Antibody Recognition of a Ribosomal Protein Surface: A Worked Example in Side-Chain Replacement

The surface covered by the binder is a patch of exposed strand flanked by loops, with a helix edge nearby. It mixes basic and acidic side chains with a tryptophan, a valine and a proline. The target is the small ribosomal subunit protein bS6 of Tremblaya princeps, and the binder is an antibody Fv, whose heavy and light variable domains are called HC and LC. Structures and outcomes alike were computed, not measured, so every gain or loss of binding below is a prediction.

Target sequence: MTYYDIAYIVDPRSQDPASLESDITRHVTACGGVVHGLENWGVTVLAYPVNGATRAVRCQAGIECHSRALSSIRRTLAHSALRHLVMKRRRNITDALLLALRAGAEGNSPRRRK
Starting binder: VH: EVQLQESGPSLVKPSQTLSLTCSVTGDSITLHRSSWIRKFPGNKLEYMGYIYTRGDTYYHPSLKSRISITRDTSKNQYYLQLNSVTTEDTATYYCASRQLSVWGAGTTVTVSS VL: DIVLTQSPATLSVTPGDSVSLSCRASQSIDRYLHWYQQKSHESPRLLIKYANKLESGIPSRFSGSGSGTDFTLSINSVETEDFGMYFCQQNYDNLYTFGGGTKLEIK

A model of the two together, with the target as the first chain:
């Protein structure tokens, strides 16, 4: 089992973020993994248009799963999200510490990449 | 299944601080924006602000100098504090979550001497 | 501020009538427009999100249309439980605003 953070953005005019969260949960739990958190940050203005969208819902998933489940999740997000980024976490770093570092970098800086 | 319930005083004197609590069940307040909205006499709705999933806040510009939205994740509660109230703050106050798809029942607050 | 103007202020109809409620935005808000119902002594209930997406559990007689500045909520064959207030709301920017409402009442 490997720890992953997945940041993704969804065009809410065409895709329901709740449906994607359900899909992620299904893939993770089917392989005996753990969903540590599924966050919905709401609609935000994008720094630049993505596929004609100027706004998107920002989402974050913290998961622990096998690479097989991750591959299914990547396919789902490639199809349904505007963008996604998968980050492998070091297993020596606690989830709380990693989340605190990411929150400090993202939540306090409007110039941070989303 | 997600439920929100406001609690707090129904009467507040002018110049005092209005403090309300939103208690949330069936969902973690860390997963979605947690909002406060109020409805004035005459059916005018005003969005007051929110606290983000990660703790940052956004406030209505007209309220920014006297509003505070905070939370206690261990109790799954979030709070509204509105300082220096006047009779213009008399309204029904709602908490809402999940992009305003789930609302509390609302609590009516009268500001009167 | 993005101002949402709803019309008419009051709409009197007989059950079975089909009706349309208007919401006009002071600037383009794309499809970032949502519709709520509020009956007496109840909290607002989300009906339509992003102009035309029916919320789960809302009867299919409700529908929405529009983009940009002009939006319409349609109720096909009004039922007695539909009487009450209707509000539009935008989340195009962080300063969410609501329309002034349309009261749907029995004739």
């Amino acid at each position: 089992m490997t720890y992953y953070d997945i940041a993704y953005i969804v065009d809410p005019r065409s895709q329901d973020p709740a449906s994607l969260e359900s899909d992620i949960t299904r893939h993770v739990t089917a392989c005996g993994g753990v969903v540590h958190g599924l966050e919905n940050w709401g609609v935000t203005v994008l720094a630049y248009p993505v596929n004609g969208a100027t706004r998107a819902v920002r989402c974050q998933a913290g998961i622990e799963c096998h690479s097989r489940a991750l591959s299914s999740i990547r396919r789902t997000l490639a199809h349904s999200a505007l963008r996604h980024l998968v980050m492998k976490r070091r297993r020596n770093i606690t989830d709380a510490l990693l989340l605190a570092l990411r929150a400090g970098a993202e939540g306090n800086s409007p110039r941070r990449r989303k | 299944e997600v439920q929100l319930q406001e609690s707090g005083p129904s009467l507040v004197k002018p110049s005092q601080t209005l403090s309300l609590t939103c208690s949330v069940t069936g969902d973690s307040i860390t997963l979605h924006r947690s909002s406060w909205i109020r409805k004035f006499p005459g059916n005018k709705l005003e969005y007051m602000g929110y606290i983000y999933t990660r703790g940052d806040t956004y406030y209505h510009p007209s309220l920014k100098s006297r509003i505070s939205i905070t939370r206690d994740t261990s109790k799954n509660q979030y709070y509204l504090q509105l300082n220096s109230v006047t009779t213009e703050d008399t309204a029904t106050y709602y908490c809402a979550s999940r992009q305003l798809s789930v609302w509390g029942a609302g609590t009516t607050v009268t500001v009167s001497s | 501020d993005i101002v949402l103007t709803q019309s008419p202020a009051t709409l009197s109809v007989t059950p079975g009538d089909s009706v349309s409620l208007s919401c006009r935005a002071s600037q383009s808000i794309d499809r970032y427009l949502h519709w709520y119902q509020q009956k007496s002594h109840e909290s607002p209930r989300l009906l339509i999100k992003y102009a035309n997406k029916l919320e789960s559990g809302i009867p299919s007689r409700f529908s929405g249309s529009g983009s940009g500045t002009d939006f319409t909520l349609s109720i096909n064959s009004v039922e007695t439980e539909d009487f009450g207030m209707y509000f539009c709301q935008q989340n195009y920017d962080n300063l969410y605003t609501f329309g002034g409402g349309t009261k749907l009442e029995i004739k």

Residues are numbered sequentially along each chain. In the starting model, HC lay along the target strand around Glu39, Asn40 and Trp41, while LC covered the loop at Pro12 and Arg13 and reached strand residues Val43 and Arg55. Each step altered the parent, meaning the best design so far.

The first step combined LC Y50F with LC Y92H. Tyr50, in CDR-L2, packed against target Pro12. Tyr92, in CDR-L3, packed on target Arg55 and hydrogen-bonded to it through both side chain and backbone. Together the replacements were predicted to impair binding severely, and the parent stayed. No dependable placement emerged, so new contacts cannot be read. Histidine is smaller than tyrosine and may have covered Arg55 less well, but the two effects were not separated.

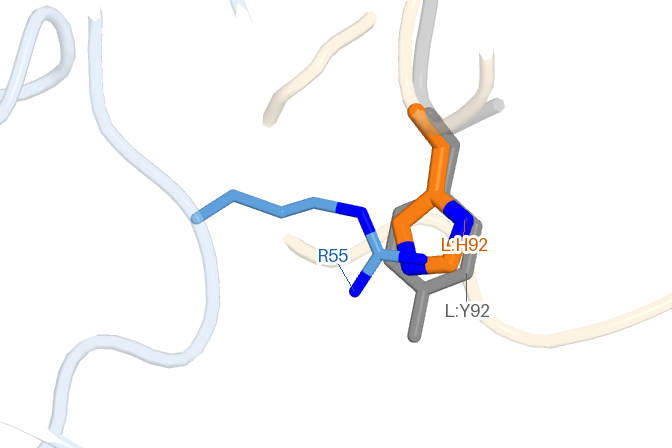
LC Y92H laid onto the parent's pose, with the old side chain in gray, the new one in orange and target Arg55 in blue. Throughout, dashed lines are the polar contacts of just the one model drawn; a bond that most other predictions lack is treated as absent in the text.

The second step paired HC R54V with LC Y92D. HC Arg54, in CDR-H2, packed on target Ala103; LC Tyr92 made the Arg55 contacts just described. A large loss of binding was predicted, and neither replacement was kept. The variant's position remained uncertain. Aspartate could attract Arg55 by charge but lacks the ring that had packed there, a possible reason for the loss.

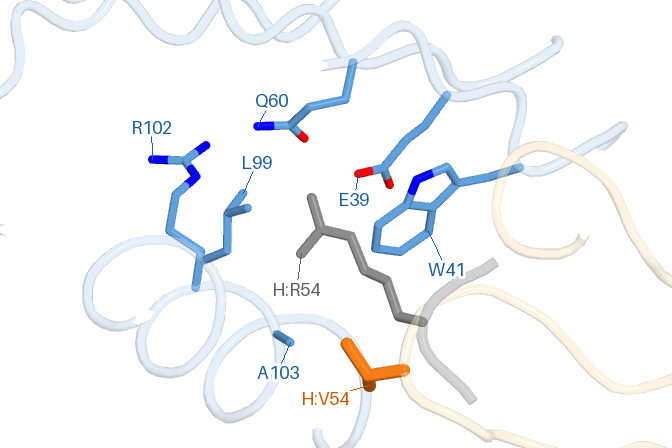
HC R54V laid onto the parent's pose, with target Glu39, Trp41, Gln60, Leu99, Arg102 and Ala103.

Three replacements came next: HC R54Y, LC K53E and LC N91H. HC Arg54 still packed on target Ala103. LC Lys53, in CDR-L2, packed on target Arg13 and Ser14 and hydrogen-bonded to the backbone of Arg13, while LC Asn91, in CDR-L3, only grazed Val43. Binding was predicted to be greatly impaired, so the parent was retained. The model gave no trustworthy interface. An acidic residue near Arg13 should, if anything, attract it, so charge alone does not explain the result.

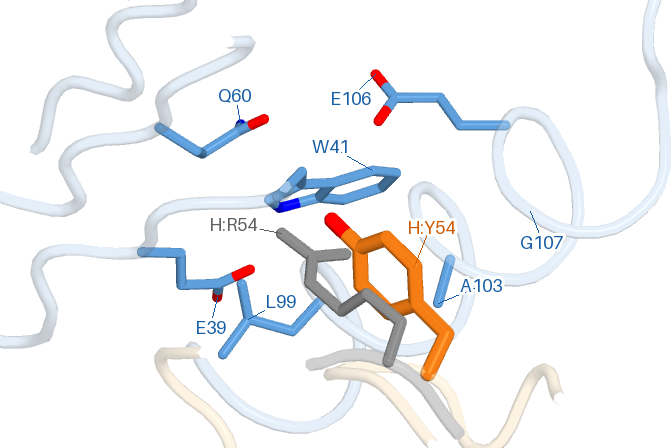
HC R54Y laid onto the parent's pose, with target Glu39, Trp41, Gln60, Leu99, Ala103, Glu106 and Gly107.

The fourth step made a single replacement, HC L31R, in CDR-H1. Leu31 packed on target Glu39 and shared a backbone-to-backbone hydrogen bond with Asn40. The change was predicted to improve binding, and L31R was carried forward. Arg31 formed a salt bridge with target Glu21 and packed on Leu38, while the backbone bond to Asn40 remained. The likely reason is that a long, positively charged side chain suits an acidic neighbor better than leucine does.

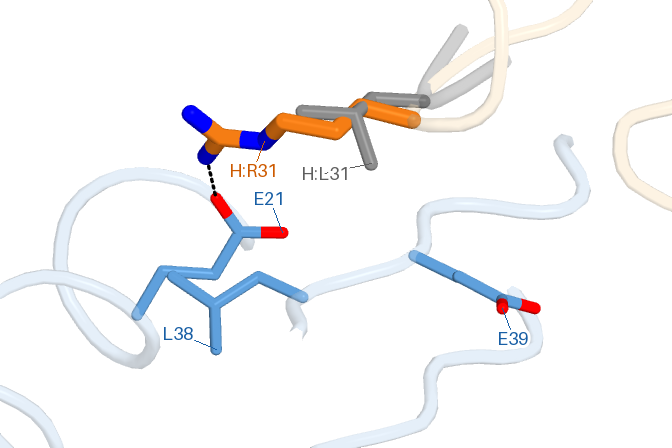
HC L31R beside target Glu21, Leu38 and Glu39.

The fifth step joined HC T53I to LC D30E. HC Thr53, in CDR-H2, packed on target Glu39; LC Asp30, in CDR-L1, formed a salt bridge with target Arg13. The pair was predicted to impair binding by a wide margin, and the parent stood. Glu30 kept the salt bridge, but Ile53 made only slight contact with Glu39 and Arg102, the pose shifted, and LC Tyr32 lost its packing on Pro12. The weakened contact at Glu39 may have contributed, though the replacements were not tested apart.

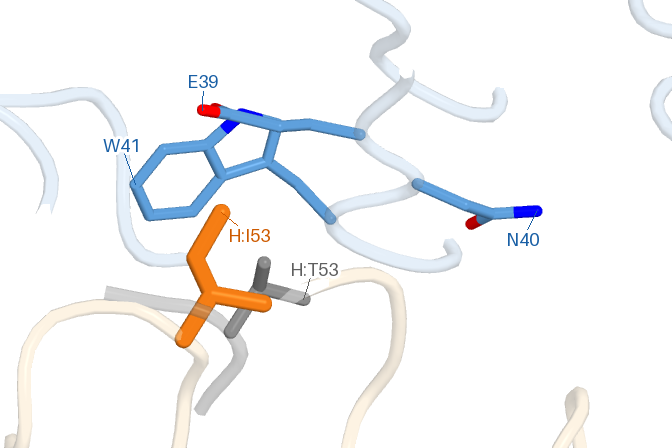
HC T53I with target Glu39, Asn40 and Trp41.

Next came HC Y52Q and HC T57I, both in CDR-H2. Tyr52 packed on target Trp41, and Thr57 merely brushed Arg111. The modelled result was improved binding, and both replacements entered the parent. Gln52 itself touched Trp41 only lightly, and Ile57 had no lasting target contact. The visible gain lay next door, where HC Thr53 now packed on Trp41 and hydrogen-bonded to it, although LC Tyr32 lost its packing on Pro12. Perhaps the smaller Gln52 left room for Thr53, but the pair must share the credit.

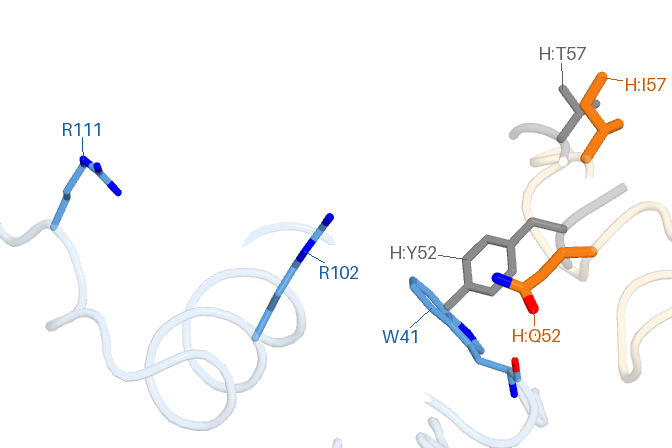
HC Y52Q and T57I with target Trp41, Arg102 and Arg111.

The seventh step tried HC T30Y with LC Y32W. HC Thr30, in CDR-H1, skimmed target Glu39, whereas LC Tyr32, in CDR-L1, packed on Arg13, Val43 and Arg55. Predicted binding fell sharply, and the parent was unchanged. Yet Tyr30 now packed on Glu39, and Trp32 kept its predecessor's packing while adding Pro12. The contacts do not explain the fall; a fuller contact list is not always a better interface.

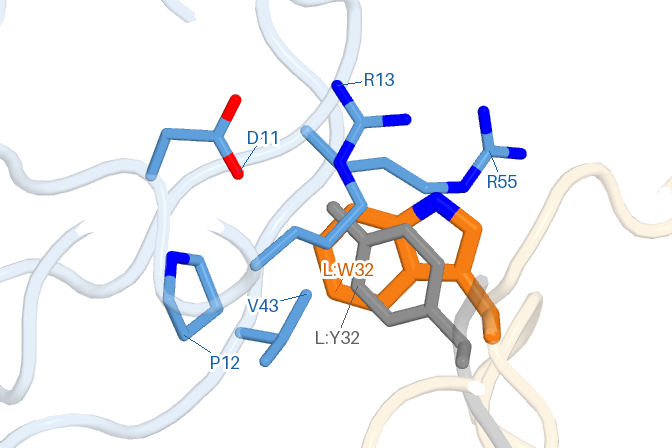
LC Y32W with target Asp11, Pro12, Arg13, Val43 and Arg55.

In the eighth step LC D30V stood alone. Asp30 formed a salt bridge with target Arg13. Its loss was predicted to impair binding strongly, and Asp30 was kept. Although the variant could not be placed reliably, valine carries no charge and so cannot form that salt bridge, which probably accounts for much of the effect.

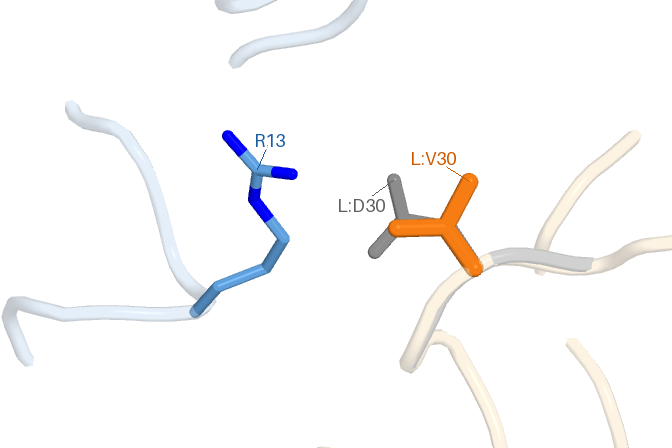
LC D30V laid onto the parent's pose, with target Arg13.

The same position was then given a polar residue, LC D30N. Again the old side chain was the aspartate paired with target Arg13. Asparagine, too, was predicted to impair binding greatly, and the parent held. No settled interface was available for comparison. Asparagine is close to aspartate in size but neutral, so the missing negative charge is the simplest inference.

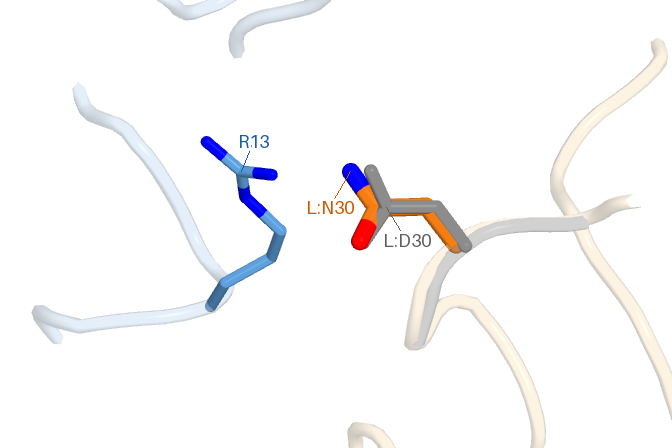
LC D30N laid onto the parent's pose, with target Arg13.

LC Y50A was the tenth step. In the current parent, Tyr50 packed on both Pro12 and Arg13 of the target. A severe loss of binding was predicted, and Tyr50 remained. The complex was not modelled with confidence. Alanine is far too small to replace a tyrosine ring, so lost packing is a reasonable explanation, and here no second replacement confuses it.

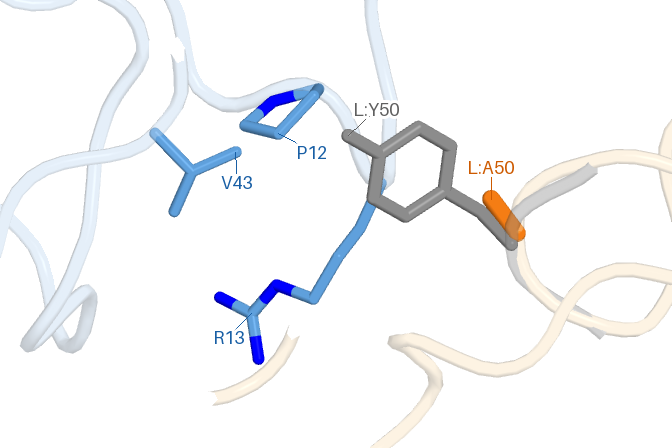
LC Y50A laid onto the parent's pose, with target Pro12, Arg13 and Val43.

The eleventh step repeated LC Y50A and added LC Y92F. Tyr50 packed on target Pro12 and Arg13; Tyr92 packed on Arg55 and bonded to it through side chain and backbone. Binding was again expected to be much poorer, and neither replacement was adopted. The placement was unreliable. Since Y50A was damaging by itself, this step says little about whether phenylalanine could serve at position 92.

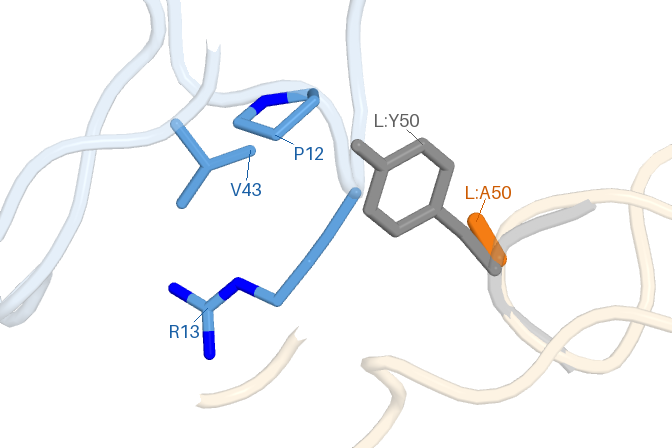
LC Y50A, from the step that also carried Y92F, laid onto the parent's pose with target Pro12, Arg13 and Val43.

Three LC residues facing the Arg13 loop changed together in R31K, Y50R and K53W. Arg31 packed on target Arg13 despite their like charges, Tyr50 packed on Pro12 and Arg13, and Lys53 packed on Arg13 and hydrogen-bonded to its backbone. The combination was predicted to impair binding heavily, leaving the parent in place. No firm pose was found. Arginine at 50 would bring a further positive charge toward Arg13, a plausible but unisolated fault.

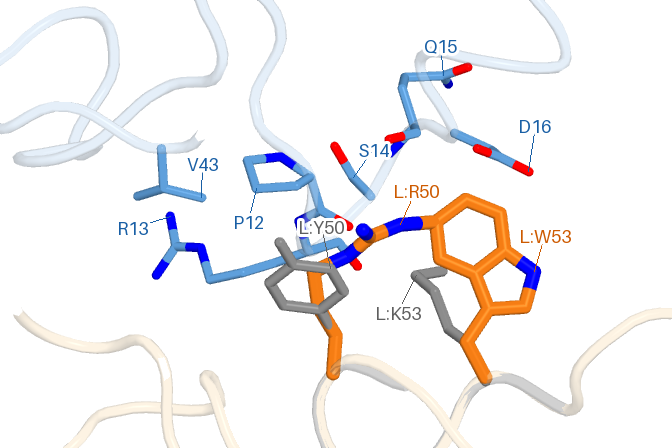
LC Y50R and K53W laid onto the parent's pose, with target Pro12, Arg13, Ser14, Gln15, Asp16 and Val43.

The thirteenth step combined HC H32Y with LC N91E and LC L95P. HC His32, in CDR-H1, packed on target Asn40; LC Asn91 grazed Val43; and LC Leu95, in CDR-L3, had no steady target contact. The trio was predicted to improve binding, and all three joined the parent. Tyr32 still packed on Asn40, Glu91 now packed on Val43, and Pro95 remained without steady contact. As the pose shifted, HC Gln52 hydrogen-bonded to the backbone of Trp41, HC Thr53 to Glu39, and HC Gln99 packed on Gly42, while a salt bridge from LC Lys49 to Asp16 was lost. The added contacts along the strand may explain the gain, but not which replacement brought it.

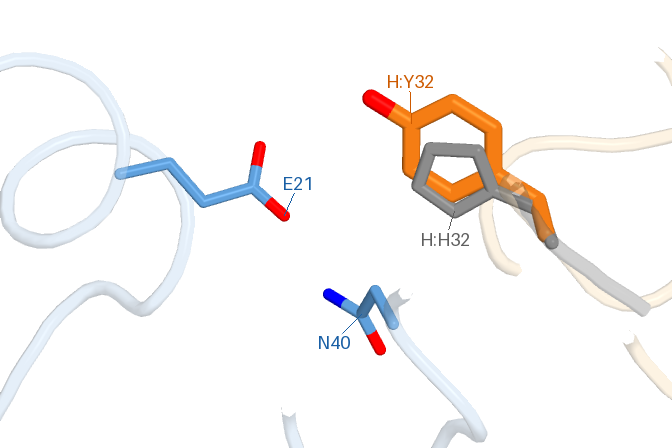
HC H32Y, with the old binder laid onto the new pose, beside target Glu21 and Asn40.

LC Y32T was then tried alone. In the new parent, Tyr32 packed on target Arg13, Val43 and Arg55 and hydrogen-bonded to the backbone of Arg55. Replacing it was predicted to impair binding drastically, so the tyrosine stayed. The model offered no reliable contacts for Thr32. Threonine is small and has no aromatic ring, so it probably could not span the same three residues.

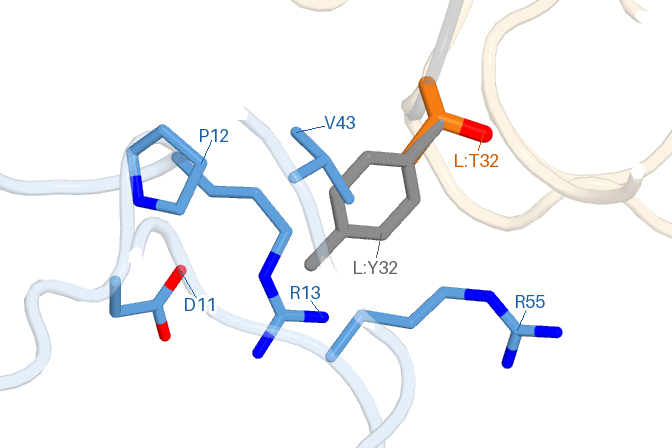
LC Y32T laid onto the parent's pose, with target Asp11, Pro12, Arg13, Val43 and Arg55.

The fifteenth step brought together HC R31K, HC Y50L and LC Y92N. HC Arg31 held target Glu21 in a salt bridge, packed on Leu38 and kept its backbone bond to Asn40. HC Tyr50, in CDR-H2, had no steady target contact, and LC Tyr92 gripped Arg55. A large drop in binding was predicted, and the parent survived intact. The resulting pose was not dependable. Lysine retains the positive charge of Arg31, but asparagine lacks the ring of Tyr92, which may have cost packing on Arg55; the step cannot settle the matter.

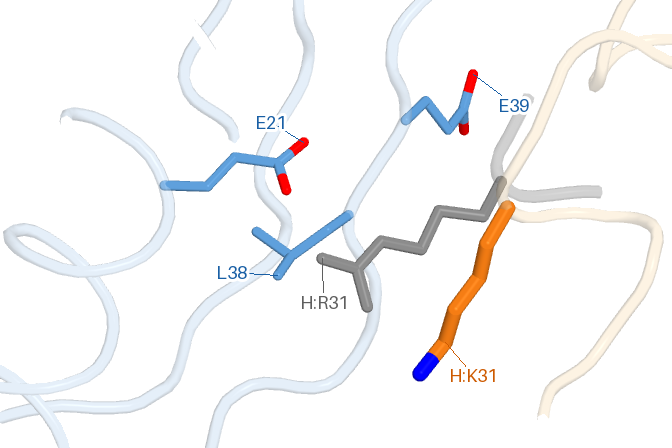
HC R31K laid onto the parent's pose, with target Glu21, Leu38 and Glu39.

HC Y32F, T53P and R54Y formed the sixteenth step. Tyr32 packed on target Asn40. Thr53 packed on Glu39 and Trp41 and hydrogen-bonded to both, while Arg54 packed on the same two residues and made a salt bridge with Glu39. Binding was predicted to be impaired, though less drastically than in most rejected steps, and the parent was kept. Phe32 and Pro53 preserved the packing, but Pro53 lost the hydrogen bonds; Tyr54 packed on Trp41 and Arg102 without the salt bridge. Lost polar and charged contacts at Glu39 are the likely reason.

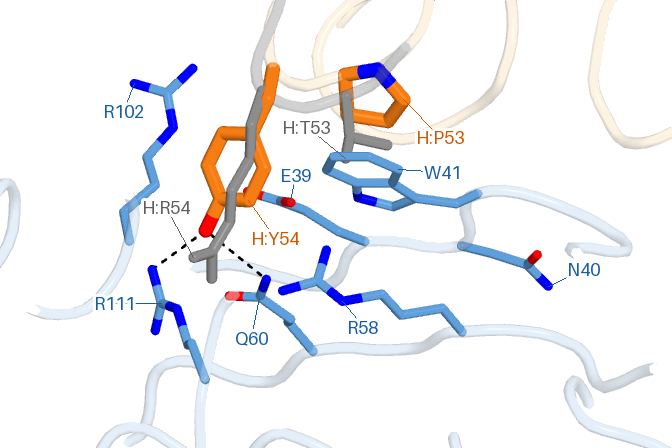
HC T53P and R54Y with target Glu39, Asn40, Trp41, Arg58, Gln60, Arg102 and Arg111.

The seventeenth step paired HC G55N with LC R31L. HC Gly55, in CDR-H2, lightly touched target Ala105 and Gly107; LC Arg31 packed on Arg13 and hydrogen-bonded to its backbone. The outcome was a predicted large impairment of binding, and the parent stayed. Asn55 had no steady contact. Leu31 packed on Pro12 and Arg13 but, being nonpolar, could not keep the hydrogen bond. The pose also shifted, costing HC Gln52 its bond to Trp41 and HC Thr53 its contacts there, so the fault cannot be assigned to one replacement.

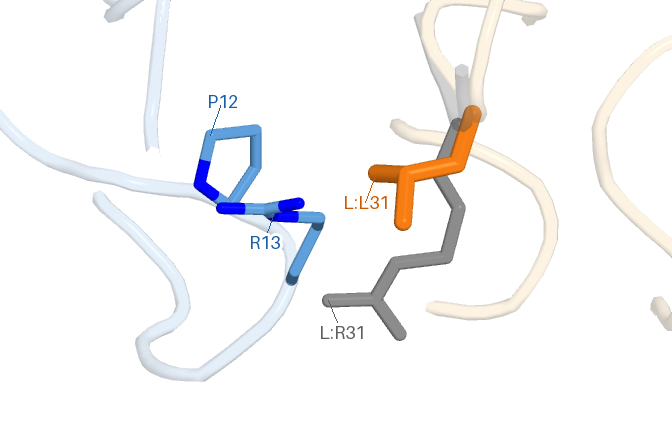
LC R31L, with the old binder laid onto the new pose, beside target Pro12 and Arg13.

The eighteenth step rewrote much of CDR-H1 with HC R31Y, Y32T and R33S. Arg31 paired with target Glu21, packed on Leu38 and bonded to Asn40 through its backbone; Tyr32 packed on Asn40; Arg33 packed on Trp41 and hydrogen-bonded to the backbones of Trp41 and Val43. Binding was predicted to be severely impaired, and none of the three was kept. Tyr31 turned to His36, Gly37 and Leu98, while Thr32 and Ser33 held no steady contact. The pose moved, and HC Thr53 lost Trp41. LC Lys49 regained its salt bridge with Asp16, evidently without compensating. Losing two positive charges and their contacts probably mattered, though the shares are unknown.

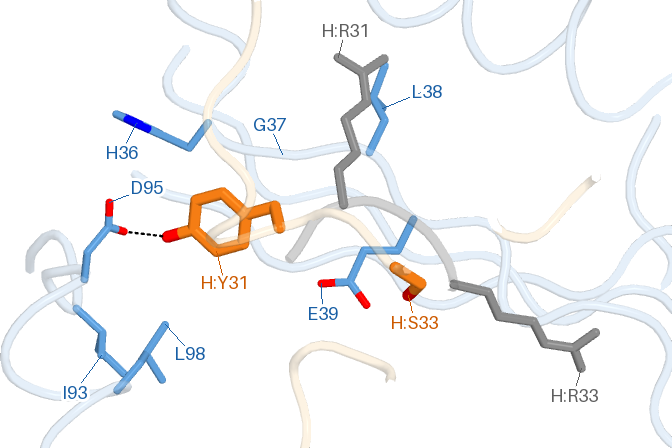
HC R31Y and R33S, with the old binder laid onto the new pose, beside target His36, Gly37, Leu38, Glu39, Ile93, Asp95 and Leu98.

The best design was therefore the parent established at the thirteenth step, carrying HC L31R, H32Y, Y52Q and T57I with LC N91E and L95P. It was predicted to bind far better than the starting design, and its interface was modelled with confidence.

Final binder: VH: EVQLQESGPSLVKPSQTLSLTCSVTGDSITRYRSSWIRKFPGNKLEYMGYIQTRGDIYYHPSLKSRISITRDTSKNQYYLQLNSVTTEDTATYYCASRQLSVWGAGTTVTVSS VL: DIVLTQSPATLSVTPGDSVSLSCRASQSIDRYLHWYQQKSHESPRLLIKYANKLESGIPSRFSGSGSGTDFTLSINSVETEDFGMYFCQQEYDNPYTFGGGTKLEIK

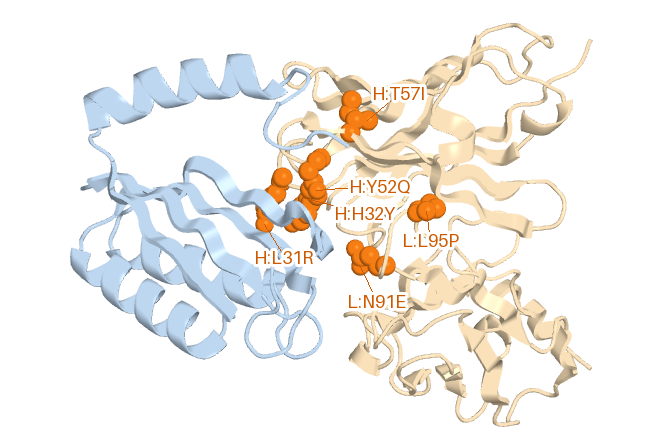
The whole final complex, with the target in pale blue, the binder in pale orange and side chains that differ from the start as orange spheres.

For this target, the predictions favored a binder that matched charge on both sides of the patch and kept aromatic rings between them. On LC, position 30 called for a negative charge facing target Arg13: neutral valine and asparagine each failed alone, while glutamate, tried only in company, remained unresolved. Tyrosine was favored at LC 50, against Pro12, and at LC 32, across Arg13, Val43 and Arg55; alanine and threonine, respectively, failed there alone. Tyr92 on LC, against Arg55, was never bettered, but its replacements always had partners. LC Arg31 and Lys53, which bonded to the backbone of Arg13, were also best left alone, with the same doubt. On HC, arginine at 31 was the clearest gain, reaching Glu21. Arg33, Thr53 and Arg54 supplied polar or charged contacts along Glu39, Trp41 and Val43, and the steps that removed them fared worse, though never one residue at a time. Glutamine at HC 52, tyrosine at HC 32 and glutamate at LC 91 arrived in successful groups, so their separate worth is unproven. The predictions advise against neutralizing LC Asp30, shrinking LC Tyr32 or Tyr50, or trading the polar grip on the strand for packing alone.